Variants of a minibinder against a Streptomyces MxaD family protein

The target, an MxaD family protein from Streptomyces: MTAFELKQHYDAPAAKVWDLIGDFYAVERWMPGVAGVLRNDDQQTRTITLHDGGRLVEKLVEEGPFFHHYRFDDPGPVPVRGFTARLTVTAVGANHSEIHWAARFEPTPGVTEEDAKSALVGFYTSCLDKVAAEIGA

The starting design, a 91-residue minibinder: MEEKSAEEIIKEIKEALKKSDKEILEKKLRFIRIFLKEGFSFKDLYYFLKFLFGKNFKKVFNNKENIEEFLKKYDIKTVDELVDLLKKLKQ

In silico complex, binder last:
């Protein structure tokens, strides 16, 4: 079992950050590589079509005011299996907040735990940087 | 102490890629191309290169400056240019 956590600070209120990332089905607003998102309300899944035509299918397991807990039903090109994650926004002050992203997974066969971790850290870091660009903070 | 030359970096890349399983390498390059397509910062690229080269990463890129010099020397500005160069070096 491999795990990692990322934190990134934003010079913005938590509510502003959550306005961008809190809709599970609007992930294209801040995730790079997305060509489209298909919502399935009955299954609580999002099917993300990637720019190369591939797909990533994710299930919303639980959500609250400022968090999502989700898993991959189909990891697509992501080199993992058994993947789950929790994405949380925390107020640090009236005009400051943090995103905390925690994940657990196994690597795809032929990929080491360290390699899979590096891929996900790179992927999530690019998402967190795009959040900063989108909110201007 | 002294920065690794671009020629030395290319030699290390070729050696690392020669040892790589073709199918696994192709999947890694696909992942990198998808998620860096919209542009890449050095911070993002660092982790994707660690993913790509695995245990060989420190051998190929001794430090951050080696990565920057490599990109500059070969005029790599996009993920497509990076992937194309790496595929060429694999051959």
């Amino acid at each position: 079992m491999t795990a990692f956590e990322l934190k990134q600070h934003y010079d913005a209120p938590a509510a502003k950050v959550w306005d961008l990332i809190g809709d599970f089905y609007a992930v294209e607003r801040w995730m790079p590589g997305v060509a489209g998102v298909l919502r399935n309300d009955d299954q609580q899944t999002r099917t993300i079509t990637l720019h190369d035509g591939g797909r990533l299918v994710e299930k919303l397991v639980e959500e609250g005011p400022f968090f999502h807990h989700y898993r991959f039903d189909d990891p697509g090109p992501v080199p993992v299996r058994g993947f789950t994650a929790r994405l949380t926004v925390t107020a640090v002050g009236a005009n400051h907040s943090e995103i905390h992203w925690a994940a657990r997974f196994e690597p795809t066969p032929g990929v080491t735990e360290e390699d899979a971790k590096s891929a996900l850290v790179g992927f999530y870091t690019s998402c967190l940087d795009k959040v900063a660009a989108e909110i201007g903070a | 102490m002294e920065e690794k030359s671009a020629e030395e970096i290319i030699k290390e890349i070729k050696e690392a890629l020669k040892k790589s399983d073709k199918e696994i390498l192709e999947k890694k390059l696909r992942f990198i191309r998808i998620f860096l397509k919209e542009g890449f910062s050095f911070k993002d690229l660092y982790y994707f290169l660690k993913f790509l080269f695995g245990k060989n990463f420190k051998k190929v890129f001794n430090n951050k400056e080696n990565i920057e010099e490599f990109l500059k020397k070969y005029d790599i500005k996009t993920v497509d240019e990076l992937v194309d160069l790496l595929k060429k070096l694999k051959q």

The site combined a helical face of the target, running from D115 to K130, with strand residue L50 and the loops bearing P32, D52 and P77 to P79. Its nonpolar surface was accompanied by the acidic groups of D52, D115 and D129. The binder met it with its second and third helices and the loop between them. All structures and binding outcomes described here were computed, and none was measured.

Trial 1. The modelling suggested that E38W greatly hindered recognition of the target. In the starting design, E38 reached from the binder's connecting loop to lie against target P32 and form a salt bridge with K130. The tryptophan variant could not be placed reliably on the target. It had given up a charge, but the likelier difficulty was fitting a bulky indole beside the target's loop.

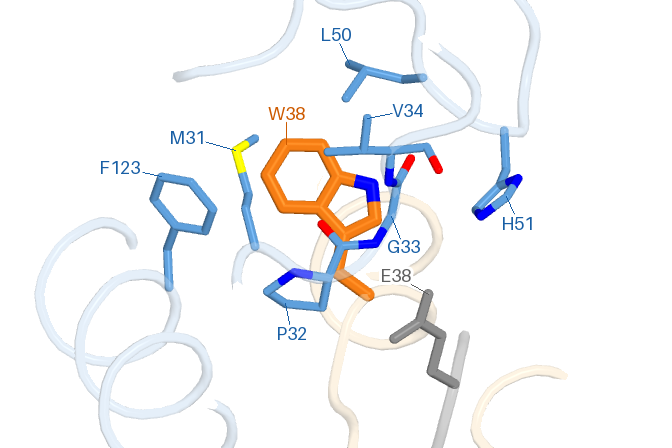
E38W laid onto the earlier pose near target P32, G33 and L50, with the old side chain gray, the new one orange and target residues blue. The close-ups each come from a single predicted structure, whose polar contacts are dashed; the discussion ignores those that don't recur across predictions.

Trial 2. In terms of predicted binding, Y47N was a large step backward from the running best, still the starting design. Y47, on the binder's third helix, had covered target V121 and G122. With asparagine, no dependable binding mode emerged. Glycine leaves a flat patch on a helix that a ring can cover well, and a short polar amide was probably a poor replacement.

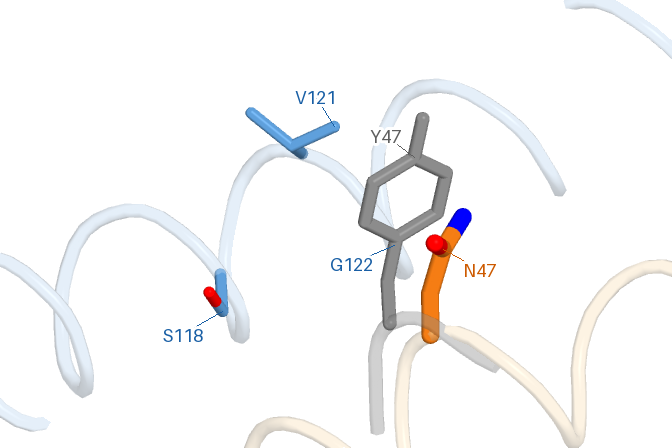
Y47N beside target S118, V121 and G122.

Trial 3. The binder was modified through R30N, and its predicted affinity fell sharply. R30, on the second helix, had formed a salt bridge with target D52. The variant had no well-defined position on the target. Asparagine can donate hydrogen bonds, but it has neither the reach nor the charge of arginine, so loss of that pairing was a plausible cause.

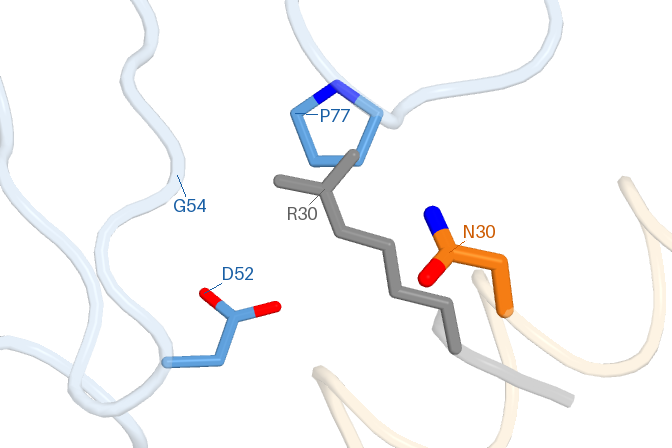
R30N with target D52, G54 and P77.

Trial 4. As modelled, K28M+D44R made the binder far inferior to the running best. K28 on the second helix had paired with target D115, while D44 on the third touched target S126 and lay near the like charge of D129. An arginine might have complemented D129, yet the complex became uncertain. The lost lysine, the long arginine or both could have been responsible.

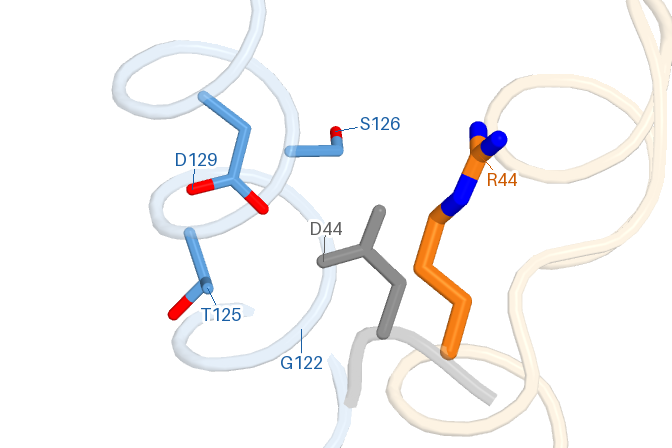
D44R among target G122, T125, S126 and D129.

Trial 5. The prediction was that R30M+F48E severely impaired recognition of the target. Methionine removed the charge that had paired with target D52, and glutamate replaced a third-helix ring that had rested on target G122. No reliable arrangement was found. Burying a carboxylate against glycine would presumably be costly, although its effect could not be separated from that of losing the arginine.

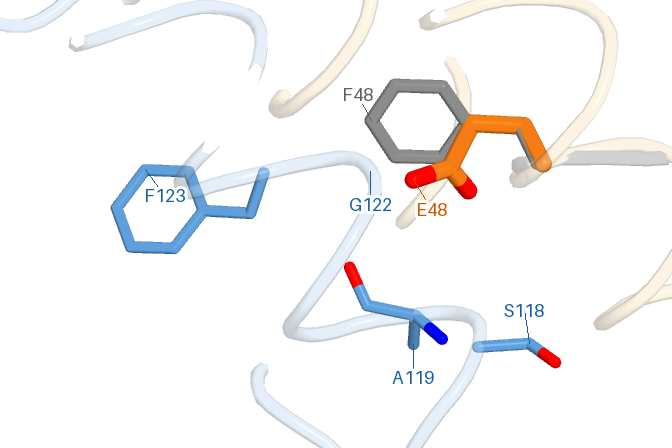
F48E superimposed on the earlier pose, facing target A119, G122 and F123.

Trial 6. For computed binding, I24L+F51R was a major setback relative to the running best. Binder I24, on the second helix, had touched target G110, and F51, on the third, had nestled among target P79, D115, S118 and A119. The variant's contacts could not be established. Exchanging that ring for a flexible cation looked more disruptive than exchanging isoleucine for its isomer, but neither was tested alone.

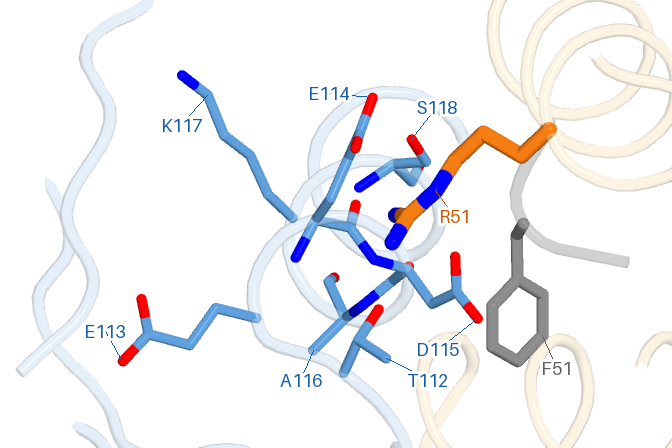
F51R laid onto the earlier pose alongside target E114, D115 and S118.

Trial 7. With R30Y, the binder's expected affinity dropped steeply. The salt bridge to target D52 was again unavailable, and the binder found no convincing placement. Tyrosine is considerably larger than asparagine and also offers a hydrogen bond donor, so the similar result suggested that size and polarity could not stand in for the positive charge.

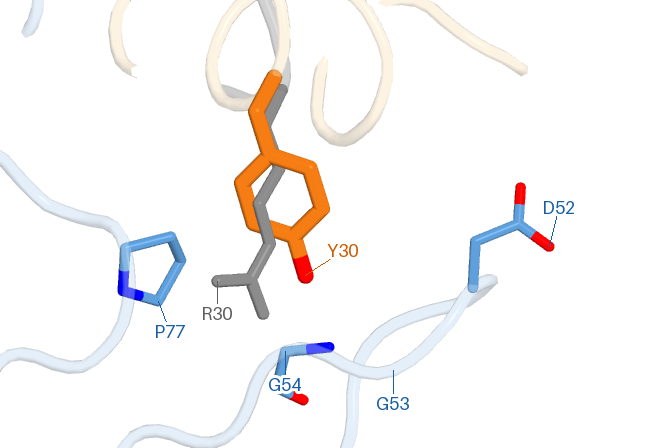
R30Y near target D52, G53, G54 and P77.

Trial 8. In binding the target, R30G+I34Y was predicted to leave the design well below the running best. Both positions lay on the binder's second helix, where R30 had paired with target D52 and I34 had fitted against L50, D52 and P77. The resulting complex was too uncertain to interpret. Glycine removed the charge and may have loosened the helix, while tyrosine may have crowded the space isoleucine had filled.

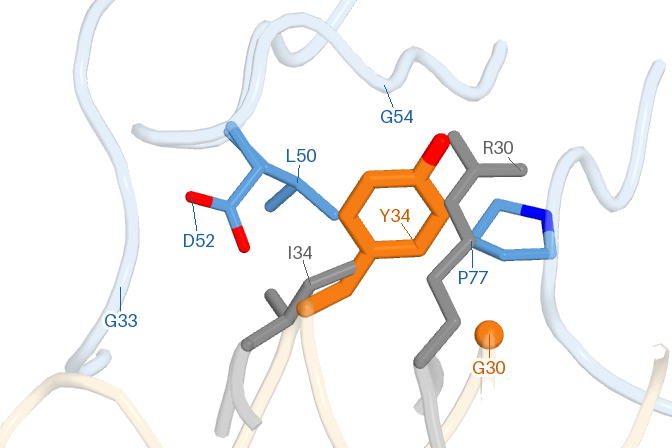
R30G+I34Y opposite target G33, L50, D52 and P77.

Trial 9. The model indicated that F31V+I34F strongly hindered recognition. On the binder's second helix, F31 had bridged target V78, P79 and A119, with I34 a turn away against L50, D52 and P77. Both positions stayed hydrophobic, yet the variant gave no trustworthy docking geometry. Shape probably mattered here, since moving the ring along the helix could leave a gap at one position and overfill the other.

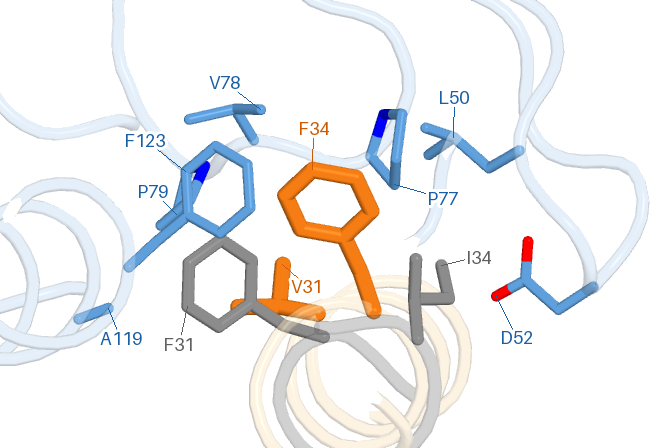
F31V+I34F with target L50, P77, V78, P79 and A119.

Trial 10. In terms of modelled binding, K28F was a large loss against the running best. The binder's lysine had formed a salt bridge with target D115, and with phenylalanine the orientation of the binder was unresolved. A nonpolar ring presumably made a poor neighbour for that carboxylate. The result also made it plausible that K28M had contributed to the loss in trial 4.

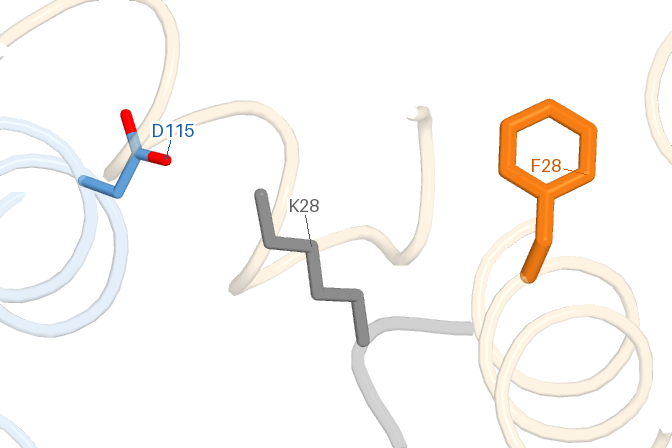
K28F overlaid on the earlier pose next to target D115.

Trial 11. The binder was altered through F51A, and its computed affinity fell a long way. The ring had spanned target P79 in a loop and D115, S118 and A119 on the helix. A methyl group could hardly cover the same surface, and the variant did not settle into a credible complex. This position appeared to need a large side chain.

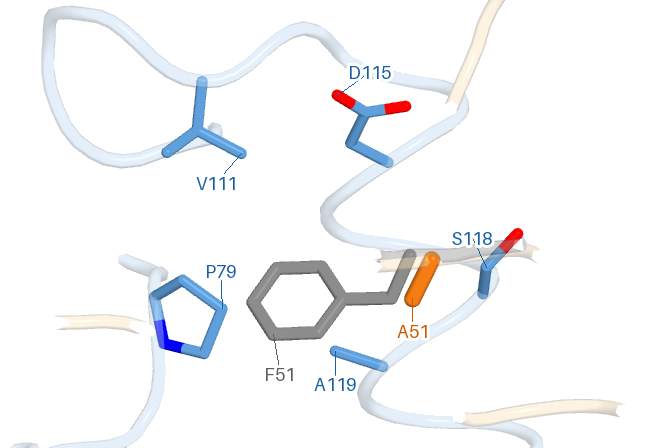
F51A laid onto the earlier pose amid target P79, D115, S118 and A119.

Trial 12. In predicted binding, E38D+F51Y made the binder superior to the running best. Y51 kept the phenylalanine's contacts with target P79, D115, S118 and A119, whereas the shorter D38 gave up P32 and the K130 salt bridge without finding a consistent partner. Elsewhere, binder K50 gained packing against target E114, and binder D44 shifted from S126 to D129. A hydroxyl may have suited the partly polar surroundings of position 51, but the contacts did not clearly explain the gain or assign it to either substitution. Both were carried forward in the new running best.

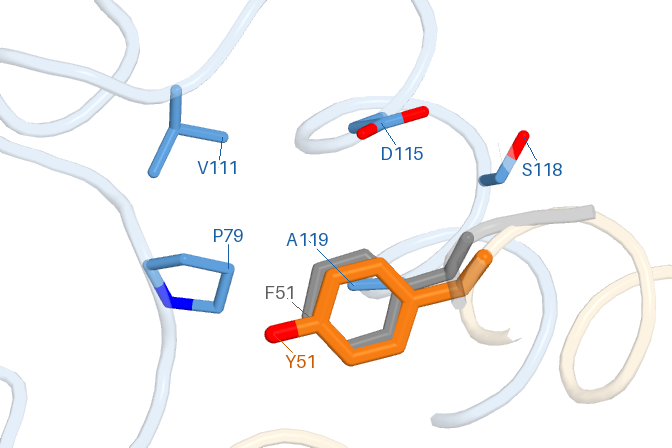
F51Y with target P79, V111, D115, S118 and A119.

Trial 13. The calculations suggested that Y47L+K50R greatly weakened recognition relative to the new running best. Binder Y47 had by then lain on target S118 and V121; leucine touched V121 and G122 and made a backbone hydrogen bond to S118. R50, also on the third helix, kept the lysine's salt bridge to target E114 but lost its packing on E114 and S118. Although binder I24 gained contact with target G110, F35 lost a backbone hydrogen bond to S126, K37 left P32 and D44 left D129. The pair may therefore have shifted how the whole binder sat.

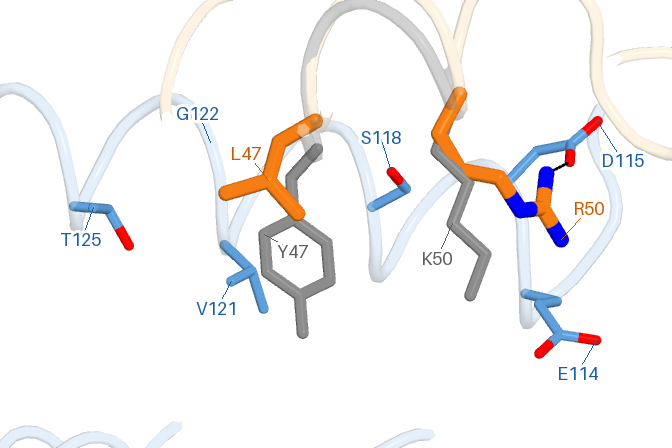
Y47L+K50R along target E114, S118, V121 and G122.

Trial 14. For expected binding, D44Y+G54Y was a long step back from the running best. Binder D44 had pressed against target D129 despite their like charges, and G54, in a binder loop, had only grazed target D115. No clear bound arrangement survived. Tyrosine may have been too large at position 44, or the loop may have needed the backbone freedom of glycine.

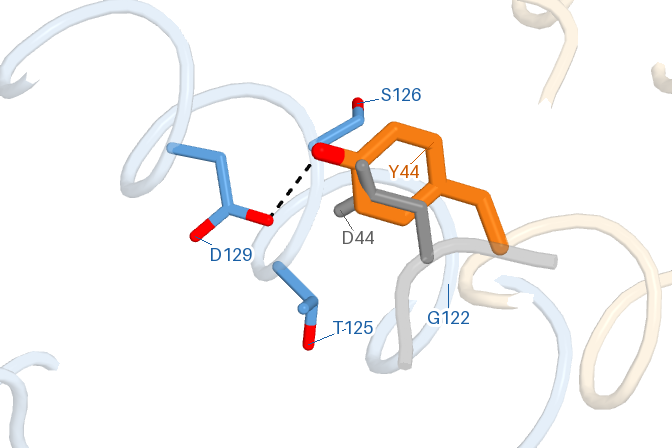
D44Y facing target G122, T125, S126 and D129.

Trial 15. When I34N was introduced, the binder's predicted affinity dropped far below that of the running best. Asparagine still touched target L50 and formed a hydrogen bond to D52, but it lost isoleucine's packing against D52 and P77. Binder F35 also lost its contact with target M31 and its backbone hydrogen bond to S126, while K37 moved from target P32 to H51. The new polar bond and scattered new contacts apparently did not repay the loss of hydrophobic fit.

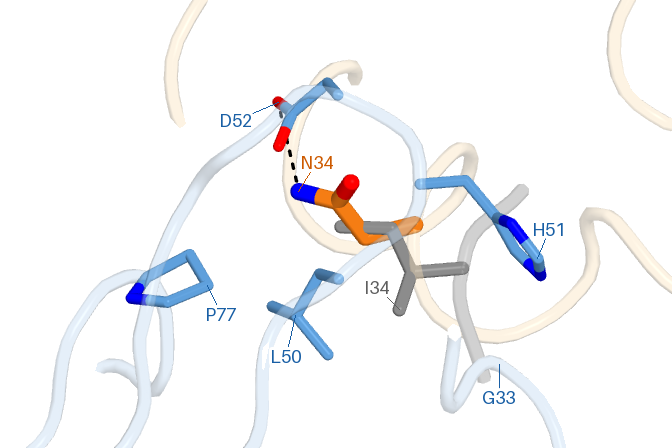
I34N among target L50, H51, D52 and P77.

Trial 16. By the model's estimate, Y47N+Y51F made the binder much poorer than the running best. The pair removed the ring lying on target S118 and V121, along with the hydroxyl of the ring beside P79 and A119, and left the binding mode undetermined. Phenylalanine at 51 had supported an interface in the starting design, whereas Y47N alone had been very damaging there, so asparagine was the likelier cause.

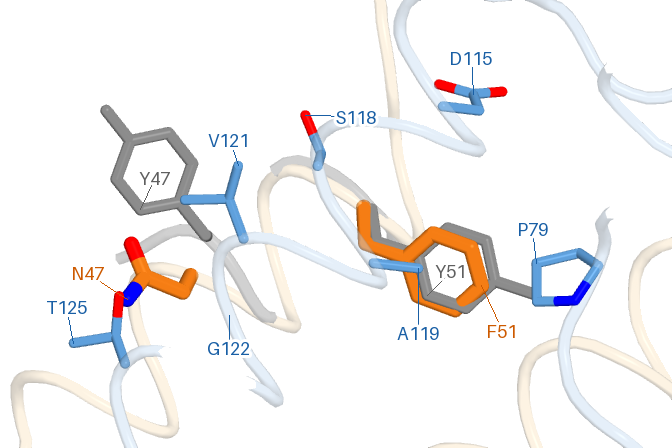
Y47N+Y51F beside target P79, S118, A119 and V121.

Trial 17. The modelling suggested that Y47Q+Y51F also hindered recognition severely. Binder F51 retained the tyrosine's partners, and Q47 lay on target V121 and G122 instead of S118 and V121. Binder I24 gained target G110, but F48 lost F123, K37 lost P32 and D44 lost D129. Glutamine could reach the target helix, though it probably supported the neighbouring packing less well than a ring. The missing hydroxyl at 51 may have contributed too.

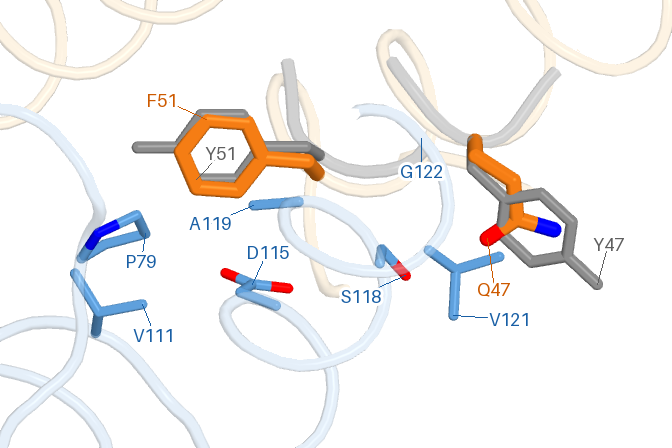
Y47Q+Y51F with target P79, D115, S118, V121 and G122.

Trial 18. In terms of predicted binding, D44A was an improvement over the running best. The binder's aspartate had sat against the like charge of target D129, whereas alanine tucked against T125 and S126. Binder D38 gained a hydrogen bond to the backbone of target G33, F31 exchanged P79 for P77, F35 exchanged M31 for P32, and I34 released P77. Removing the repulsion without adding bulk probably let the helices sit together more comfortably. This would also fit the poor results of the pairs containing arginine or tyrosine here. The substitution was kept.

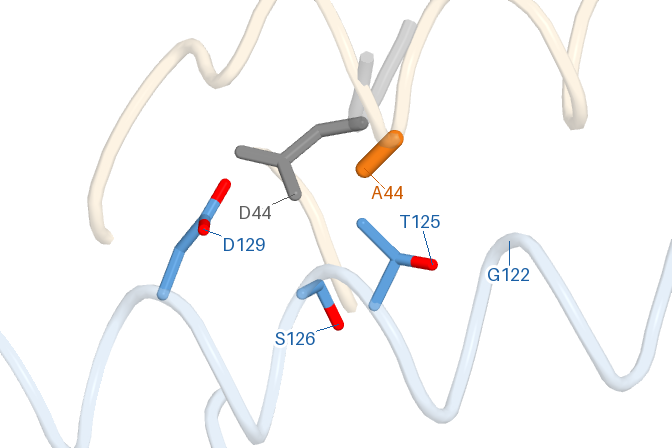
D44A next to target G122, T125, S126 and D129.

The best design overall carried E38D+D44A+F51Y. It had a confidently modelled interface and was predicted to bind far better than the starting design.

Its sequence: MEEKSAEEIIKEIKEALKKSDKEILEKKLRFIRIFLKDGFSFKALYYFLKYLFGKNFKKVFNNKENIEEFLKKYDIKTVDELVDLLKKLKQ

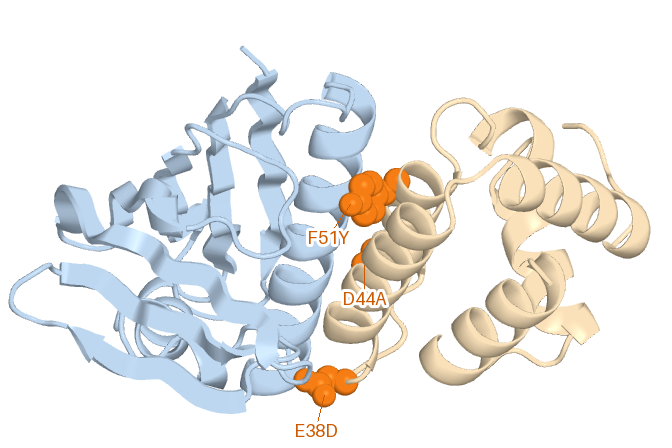
The whole final complex, with the target pale blue, the binder pale orange and the side chains changed by E38D+D44A+F51Y as orange spheres.

Taken together, the predictions favored a closely fitted hydrophobic centre. On the binder's second helix, this meant F31 against target P77, V78 and A119, a branched aliphatic I34 against G33, L50 and D52, and F35, which was never varied, against P32, L50 and F123. On the third helix it meant aromatic rings: Y47 on target V121, F48 on G122 and F123, and Y51 between P79 and the target helix. Single substitutions supported the importance of positions 34, 47 and 51, while the evidence for 31 and 48 came only from pairs.

Around that centre, the predictions favored side chains compatible with the target's acidic groups. Binder R30 paired with target D52, and the unvaried S41 and K43 engaged D129. Lysine was also preferred at binder position 28, although its salt bridge was absent from the final interface. Position 44 did best small and uncharged, and position 38 accommodated a short aspartate beside target P32 and G33. The changes to avoid, on this computed evidence, were removing the positive charges at 28 or 30, replacing the central hydrophobic residues with small, amide or charged side chains, and adding bulk at 38 or, less certainly, at 44.